# A Nanobody at the Surface of Peptidase M15

The target was bacterial Peptidase M15: MKRLNDFQLSKHFNLREFMCPCCGRVKIYPDLIEALELLRKYIGAKPIYITSGYRCPEHNRAIGGAPDSDHLYGYAADIVVEGMSGAALALAATAFPTLIKRIGTYDGNSEMVHIGIQDRSPLPSRWGPVWSEQERDDKNA

The starting nanobody, numbered sequentially along its chain, was: QVQLQESGGGLVQAGGSLRLSCAVSGITVSLYVMYWYRQAPGKQRELVAIITDNGRTYYADSAKGRFTISRDNTKNTVYLQMDNLKPEDTAVYYCNAVQGSRGYWGQGTQVTVSS

This is the structural model for those sequences.
């Protein structure tokens, strides 16, 4: 083991996938890992790529993240799955409502999905272009 | 003003190599998750490779072992080295930069692999 945070959290997810890129710090909860493993199995065991995990306050500000982002607390991951649209992936995530509380989608990449394990009411549970106006409860992301 | 400009595409025989470049201005690539996608005529766009802002790389099954994504922060450029090219790699290749809700796409570069 030669890399910071090189520790296997589960069969398919390593701690280093979730670290903040600017400082290497990480916050992670067992429920997020469980959600990701269940989702992976549900979508046919396709690899789930973690494109963003924990963000420290400095990094979150630098990238224009929301002041109270899920990522600041380790509640969320942004994910991409090879061969799935963001729409299909977001819909798949709705199959796990006891673990996946918040599902966001993005204009900038139609394949990427935010999954969050913590209810953040009154912050929205669904946002971004994948959701119909009736499904969406828009908020500052 | 953000601009992503792909280059390095062209015609190559099967088994050959190409290196694609995505030259970026207006943003700092190390703060973005950088993607390569490709789209063949009549097909949906598909993921090829990812380099995250923490430097980790991911590859689609079709690219593993043959393609390498990398980044040069001093030139603000992302690369896709493509080796052992096959006719099924023929497509327009796009780079994509994503940071939170912000996203930018290049215009694409054509790669054509002849048998």
């Amino acid at each position: 083991m030669k890399r910071l945070n090189d520790f296997q959290l589960s069969k398919h997810f390593n701690l280093r996938e979730f670290m903040c890129p600017c400082c290497g710090r990480v916050k992670i909860y067992p429920d997020l890992i469980e959600a990701l493993e269940l989702l992976r199995k549900y979508i046919g065991a396709k690899p789930i790529y973690i494109t963003s995990g924990y963000r420290c306050p400095e990094h979150n500000r630098a990238i224009g993240g929301a002041p109270d982002s899920d990522h600041l607390y380790g509640y969320a991951a942004d994910i991409v799955v090879e061969g799935m649209s963001g729409a299909a992936l977001a819909l798949a995530a709705t199959a796990f409502p006891t673990l996946i509380k918040r599902i966001g989608t993005y204009d900038g990449n139609s394949e990427m999905v935010h999954i969050g394990i913590q209810d953040r009411s009154p912050l929205p549970s669904r946002w971004g272009p994948v959701w119909s106006e009736q499904e969406r409860d828009d908020k500052n992301a | 003003q953000v601009q992503l400009q792909e280059s390095g595409g062209g015609l190559v025989q099967a088994g050959g190599s190409l290196r694609l470049s995505c030259a970026v201005s207006g943003i700092t690539v190390s703060l973005y998750v950088m993607y390569w996608y490709r789209q063949a005529p009549g097909k949906q766009r598909e993921l090829v490779a990812i380099i995250t802002d923490n430097g980790r790389t991911y590859y689609a099954d079709s690219a593993k072992g043959r393609f390498t994504i990398s980044r040069d922060n001093t030139k603000n450029t992302v690369y896709l080295q493509m080796d052992n090219l096959k006719p099924e790699d023929t497509a327009v290749y796009y780079c994509n930069a994503v940071q939170g809700s912000r996203g930018y796409w290049g215009q694409g570069t054509q790669v054509t692999v002849s048998s």

Every structure and binding outcome here was computed, and none was measured.

## The CDR2 and CDR3 contacts

Trial 1, Y58I+V98D+S101R, was predicted to be severely damaging. In the parent, our best design so far, binder Tyr58 hydrogen-bonded to target Glu17 and the Ile50 backbone while resting against Tyr49. Binder Val98 lay against target Asn109 and Met112, and binder Ser101 made only glancing contact. The variant could not be placed reliably. Losing the tyrosine or charging a packed position might explain that, but the edits were not separated.

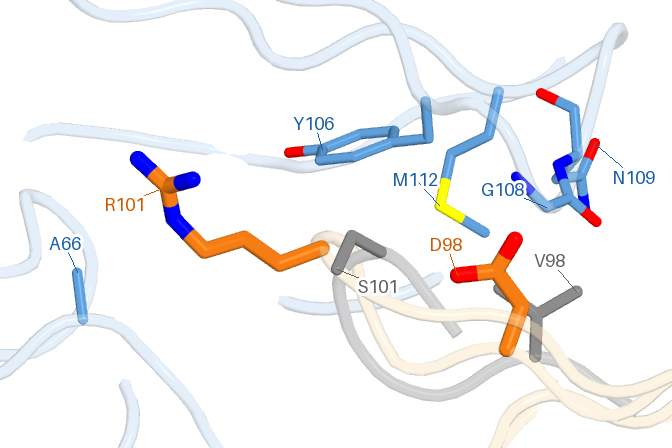
V98D and S101R near target Tyr106, Asn109 and Met112, with old side chains gray, new ones orange and target residues blue. Each close-up shows one of several predicted models, with close polar atoms joined by dashes; only those that persist from model to model count as bonds in the text.

Trial 2, D53E+G100Y+G103D, came out far behind in the prediction. Binder Asp53 had touched target Pro21 and hydrogen-bonded to His59, while both binder glycines only grazed the surface. No dependable pose emerged. Perhaps CDR3 needed glycine's small size or backbone freedom.

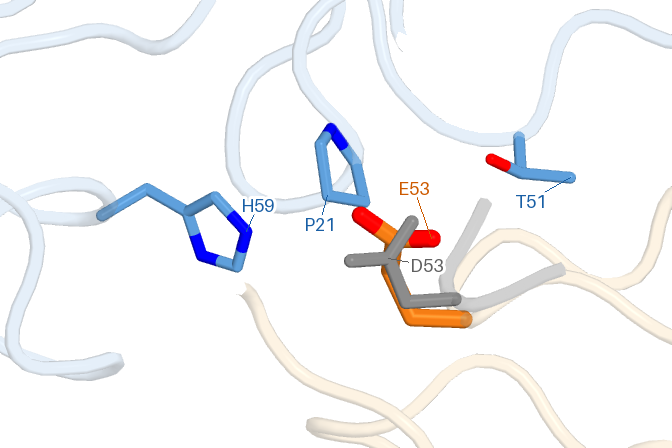
D53E, laid onto the parent's pose, near target Pro21, Thr51 and His59.

With T52A+Y58G+Y59V, trial 3 also fell far behind in the prediction. Binder Thr52 had contributed little contact, and binder Tyr59 had bonded to target Tyr49 through its backbone, which valine could in principle also do. Deleting the Tyr58 side chain was therefore my main suspect, although the variant gave no trustworthy structure to check.

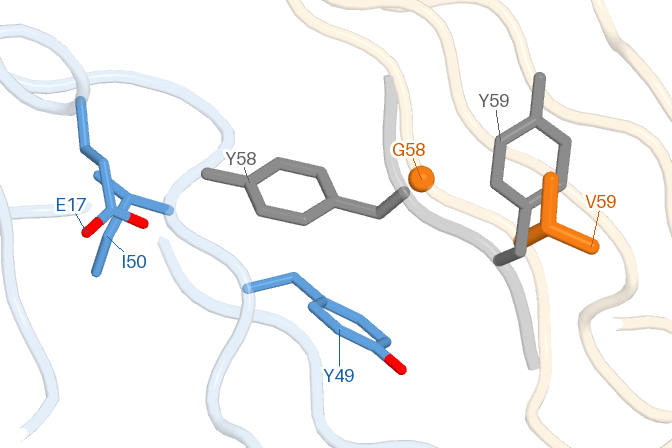
Y58G and Y59V, laid onto the parent's pose, near target Glu17, Tyr49 and Ile50.

Trial 4, D53S+S101R+G103D, was predicted to be very damaging. It shortened the binder's link to target His59 and put charges at two CDR3 positions that had skimmed the loop around target Gly108. The binder's placement became uncertain, and no single edit could be blamed.

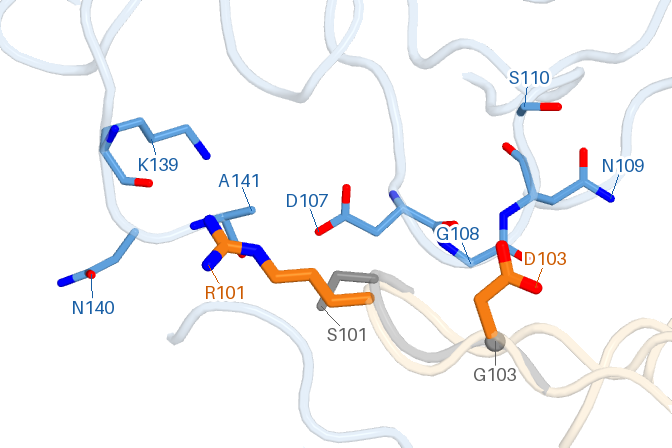
S101R and G103D, laid onto the parent's pose, near target Asp107, Gly108, Asn109 and Ser110.

For trial 5, D53L+Y58V+G100W, the prediction was again heavy damage. Leucine and valine could not supply the side-chain hydrogen bonds of binder Asp53 and Tyr58, and tryptophan added considerable bulk to CDR3. Any of these might have left the pose unresolved. The starting design remained the parent.

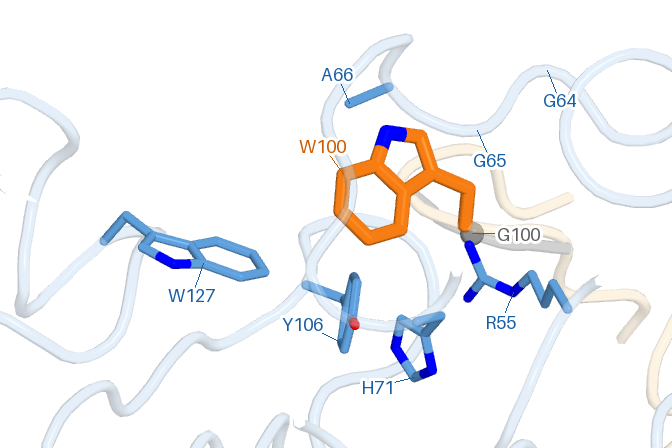
G100W near target Arg55, His71, Tyr106 and Trp127.

## The patch from target Arg16 to Pro21

Trial 6, R56F, came out far ahead in the prediction. Binder Arg56 had formed a salt bridge with target Glu17, but it had also held its positive charge close to target Arg16. Phenylalanine packed against both without carrying a charge. My reading is that relieving the repulsion, while keeping a broad packing surface, outweighed the lost bridge.

The change also spread. Binder Asn54 gained a hydrogen bond to the target Arg16 backbone and contact with Met19, and binder Leu31 reached target Ile63, although binder Tyr35 and Tyr37 lost contacts. R56F was carried forward.

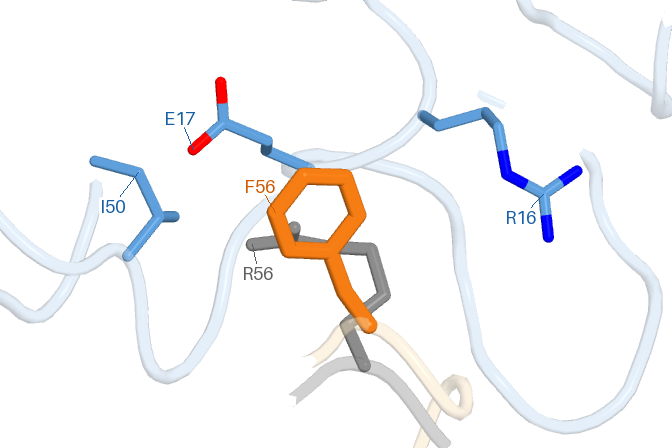
R56F near target Arg16, Glu17 and Ile50.

Trial 7, L31N+I50F+N54V, was predicted to be strongly damaging against this new parent. It made binder Leu31 polar beside target Ile63, enlarged binder Ile50 against target Tyr49, and removed the binder Asn54 amide that bonded to the backbone of target Arg16 and Met19. With no credible pose to inspect, all three remained possible causes.

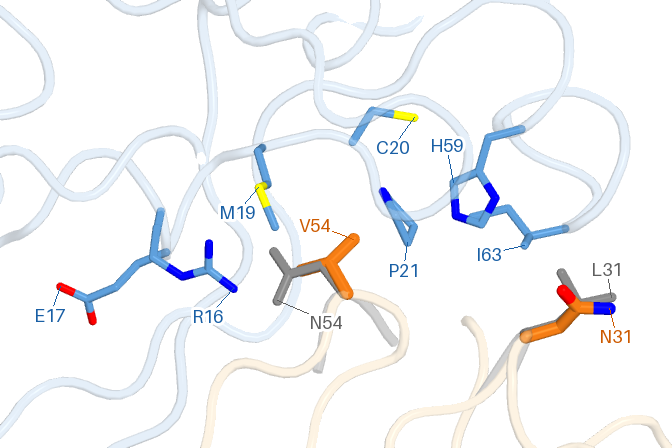
N54V and L31N, laid onto the parent's pose, near target Arg16, Met19, Pro21 and Ile63.

Trial 8, V29I, was predicted to be tolerated, with no real change. Neither side chain touched the target consistently, so the extra carbon presumably mattered little. Some hydrogen bonds shifted elsewhere, and the parent was kept.

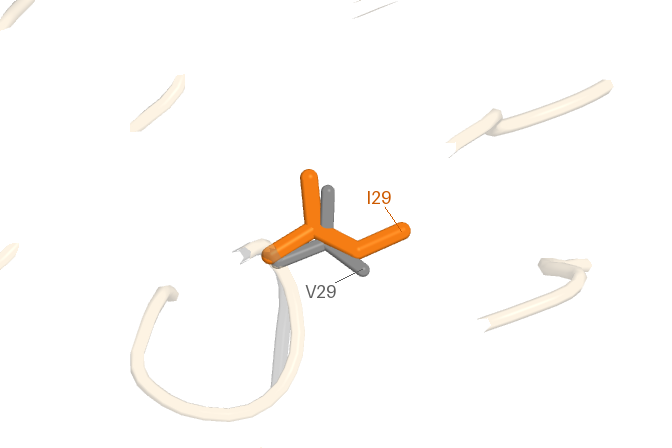
V29I, with no target residue close enough to draw.

In trial 9, N54T landed far behind in the prediction. Threonine still nestled against target Met19 and Pro21, but the hydrogen bonds to the Arg16 and Met19 backbone disappeared. Other contacts rearranged too. This single edit suggested that polarity was not enough: the site seemed to need the reach and geometry of asparagine's amide.

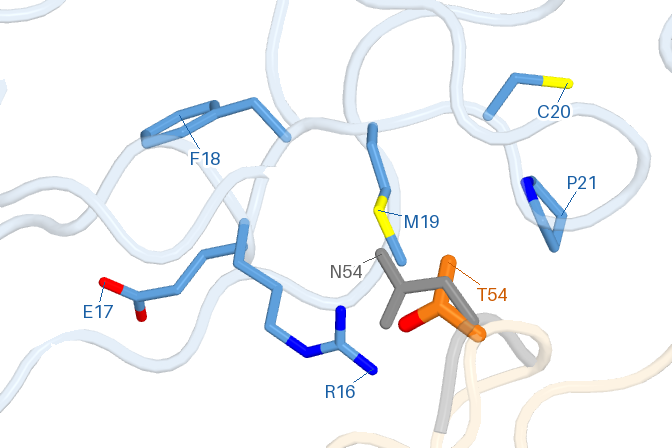
N54T near target Arg16, Met19 and Pro21.

Trial 10, T28S+V29I+D53S, was predicted to be advantageous. Binder positions 28 and 29 had no lasting target contact before or after. Binder Ser53 stayed against target Pro21 but gave up the hydrogen bond to His59, so the contacts did not explain the gain. Shedding a charge might have lowered the cost of displacing water, but D53S was never tested alone, and it had also appeared in the losing trial 4. All three edits joined R56F in the parent.

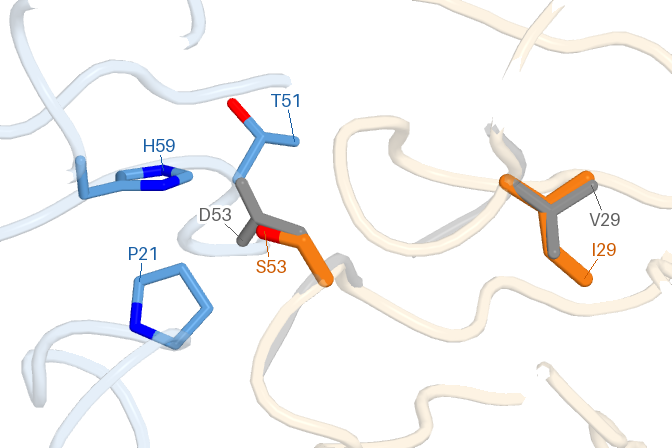
D53S and V29I, with target Pro21, Thr51 and His59.

The prediction put trial 11, N54S, far behind that parent. Like threonine, serine preserved contact with target Met19 and Pro21 and lost the backbone hydrogen bonds. CDR3 also lost bonds to target Asp107 and Asn109. Once more, a short hydroxyl side chain apparently could not stand in for the amide.

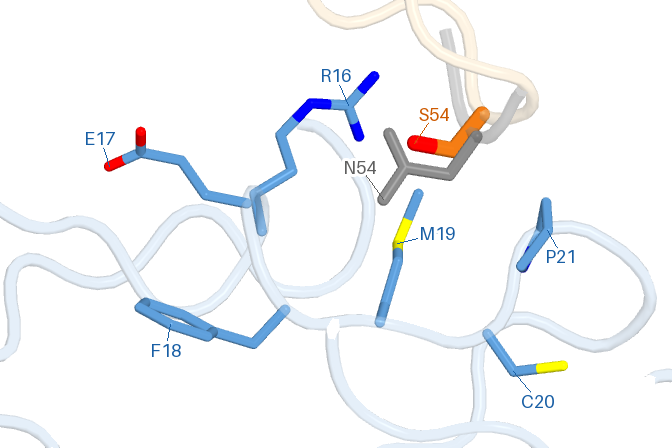
N54S near target Arg16, Met19 and Pro21.

Trial 12, V33A+Y35F+N54F, was predicted to be highly damaging. Binder Ala33 largely withdrew from target Thr51, which binder Phe35 now touched more closely. Binder Phe54 lay against target Met19 and Pro21 but could not bond to the backbone, and binder Ser53 slipped off Pro21. The result fitted the earlier losses at position 54, though the accompanying edits may have contributed.

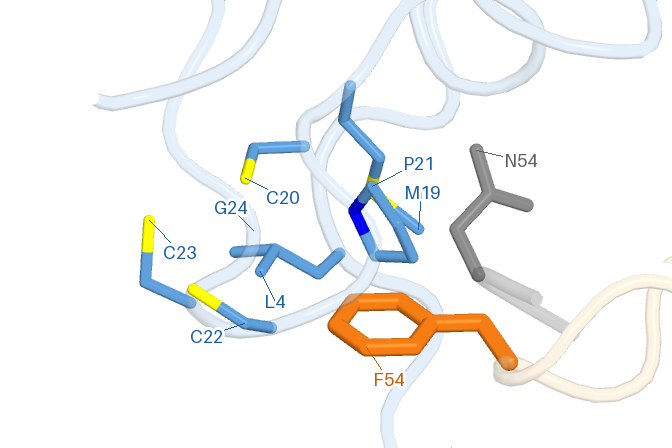
N54F near target Met19, Cys20, Pro21 and Cys22.

## CDR2 and the neighbouring strand

Trial 13, Y35V+S53F+F56N, trailed the parent badly in the prediction. Binder Tyr35 had only brushed the target, whereas binder Ser53 had met target Pro21 and binder Phe56 had covered target Arg16 and Glu17. The variant found no convincing placement, possibly because it lost the ring at position 56 or gained a rigid one at 53.

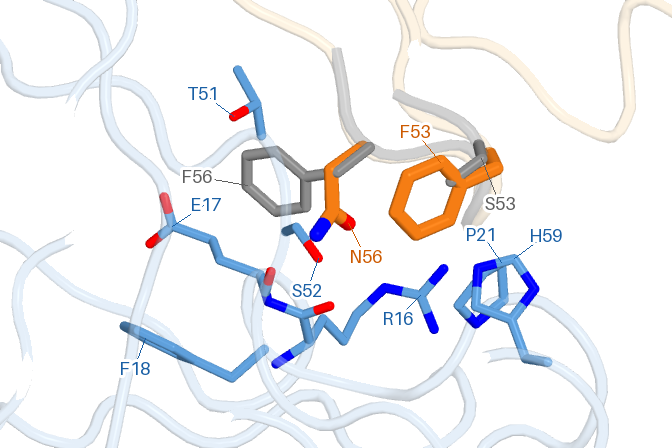
S53F and F56N, laid onto the parent's pose, near target Arg16, Glu17, Pro21 and His59.

Severe damage was predicted for trial 14, Y58F+Y59K+S101V. Phenylalanine kept the ring of binder Tyr58 but lacked the hydroxyl for bonding to target Glu17 and the Ile50 backbone. Valine likewise removed the binder Ser101 hydroxyl that bonded to the target Asp107 backbone. Binder Tyr59 had scarcely touched the target. The missing hydroxyls were plausible culprits, but the pose was too uncertain to say.

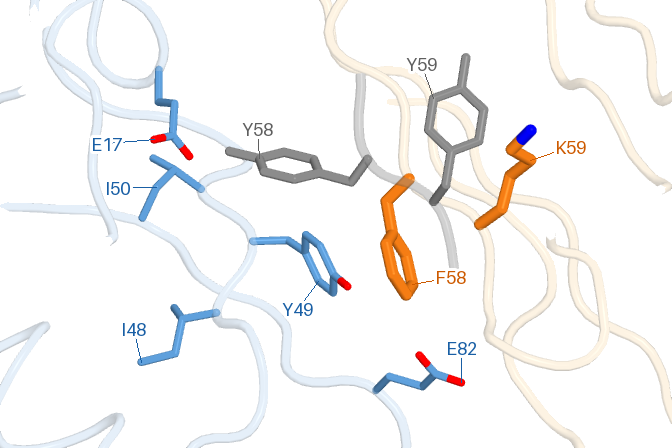
Y58F and Y59K near target Glu17, Tyr49, Ile50 and Glu82.

Trial 15, Y35F+S53R+Y59D, came out about level in the prediction. Binder Arg53 kept contact with target Pro21, reached Ile63 and hydrogen-bonded to Ser52 and His59, but also approached the like charge of target Arg55. Binder Phe35 settled against target Val80 and Met112, while binder Asp59 stayed peripheral. CDR3 lost its bonds to target Asp107 and Asn109. Gains and losses may have cancelled, and the parent stayed.

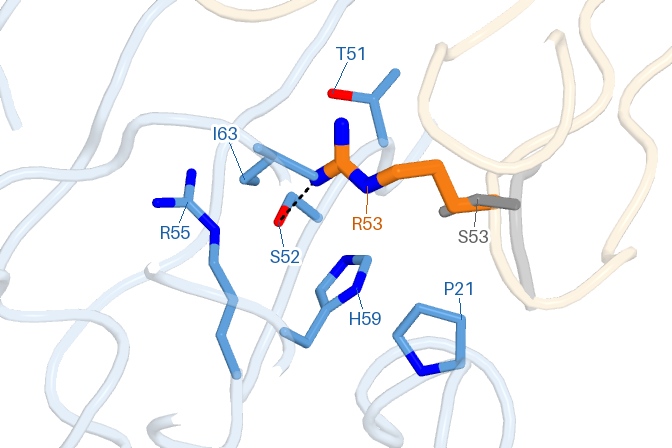
S53R near target Pro21, Ser52, Arg55, His59 and Ile63.

## The whole interface

The best design came from trial 10 and carried T28S+V29I+D53S+R56F. It was predicted to be far ahead of the start, with a confidently modelled interface.

Its sequence was: QVQLQESGGGLVQAGGSLRLSCAVSGISISLYVMYWYRQAPGKQRELVAIITSNGFTYYADSAKGRFTISRDNTKNTVYLQMDNLKPEDTAVYYCNAVQGSRGYWGQGTQVTVSS

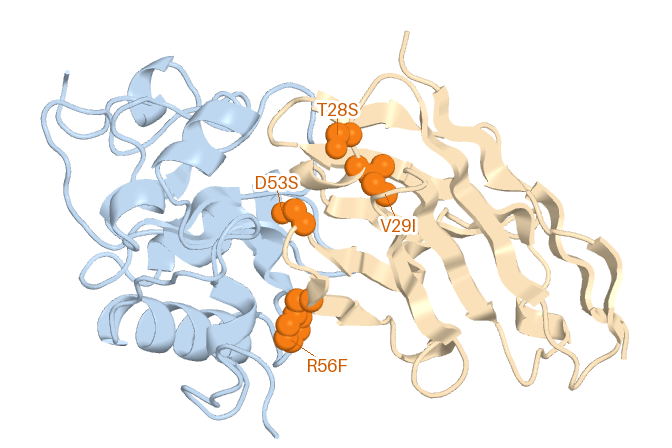
The final complex, with the target pale blue, the binder pale orange and side chains that differ from the start as orange spheres.

So what did this target want? The predictions favored an interface centred on binder CDR2. The clearest preferences were a neutral aromatic ring at position 56, against target Arg16 and Glu17, and asparagine at 54, bonding to the target backbone. They also favored keeping binder Tyr58, whose ring and hydroxyl engaged target Glu17, Tyr49 and Ile50, although it was only ever edited alongside other positions. Position 53 looked more permissive, accepting serine or arginine in some combinations.

Around that core, hydrophobic binder residues Leu31, Val33, Leu47 and Ile50 covered target Ile63, Thr51 and Tyr49, while binder Tyr37, Gly100 and Ser101 hydrogen-bonded to the target loop from Asp107 to Glu111. The predictions argued against arginine beside target Arg16, against trading the amide at binder position 54 for packing alone and, more tentatively, against adding bulk or charge to CDR3.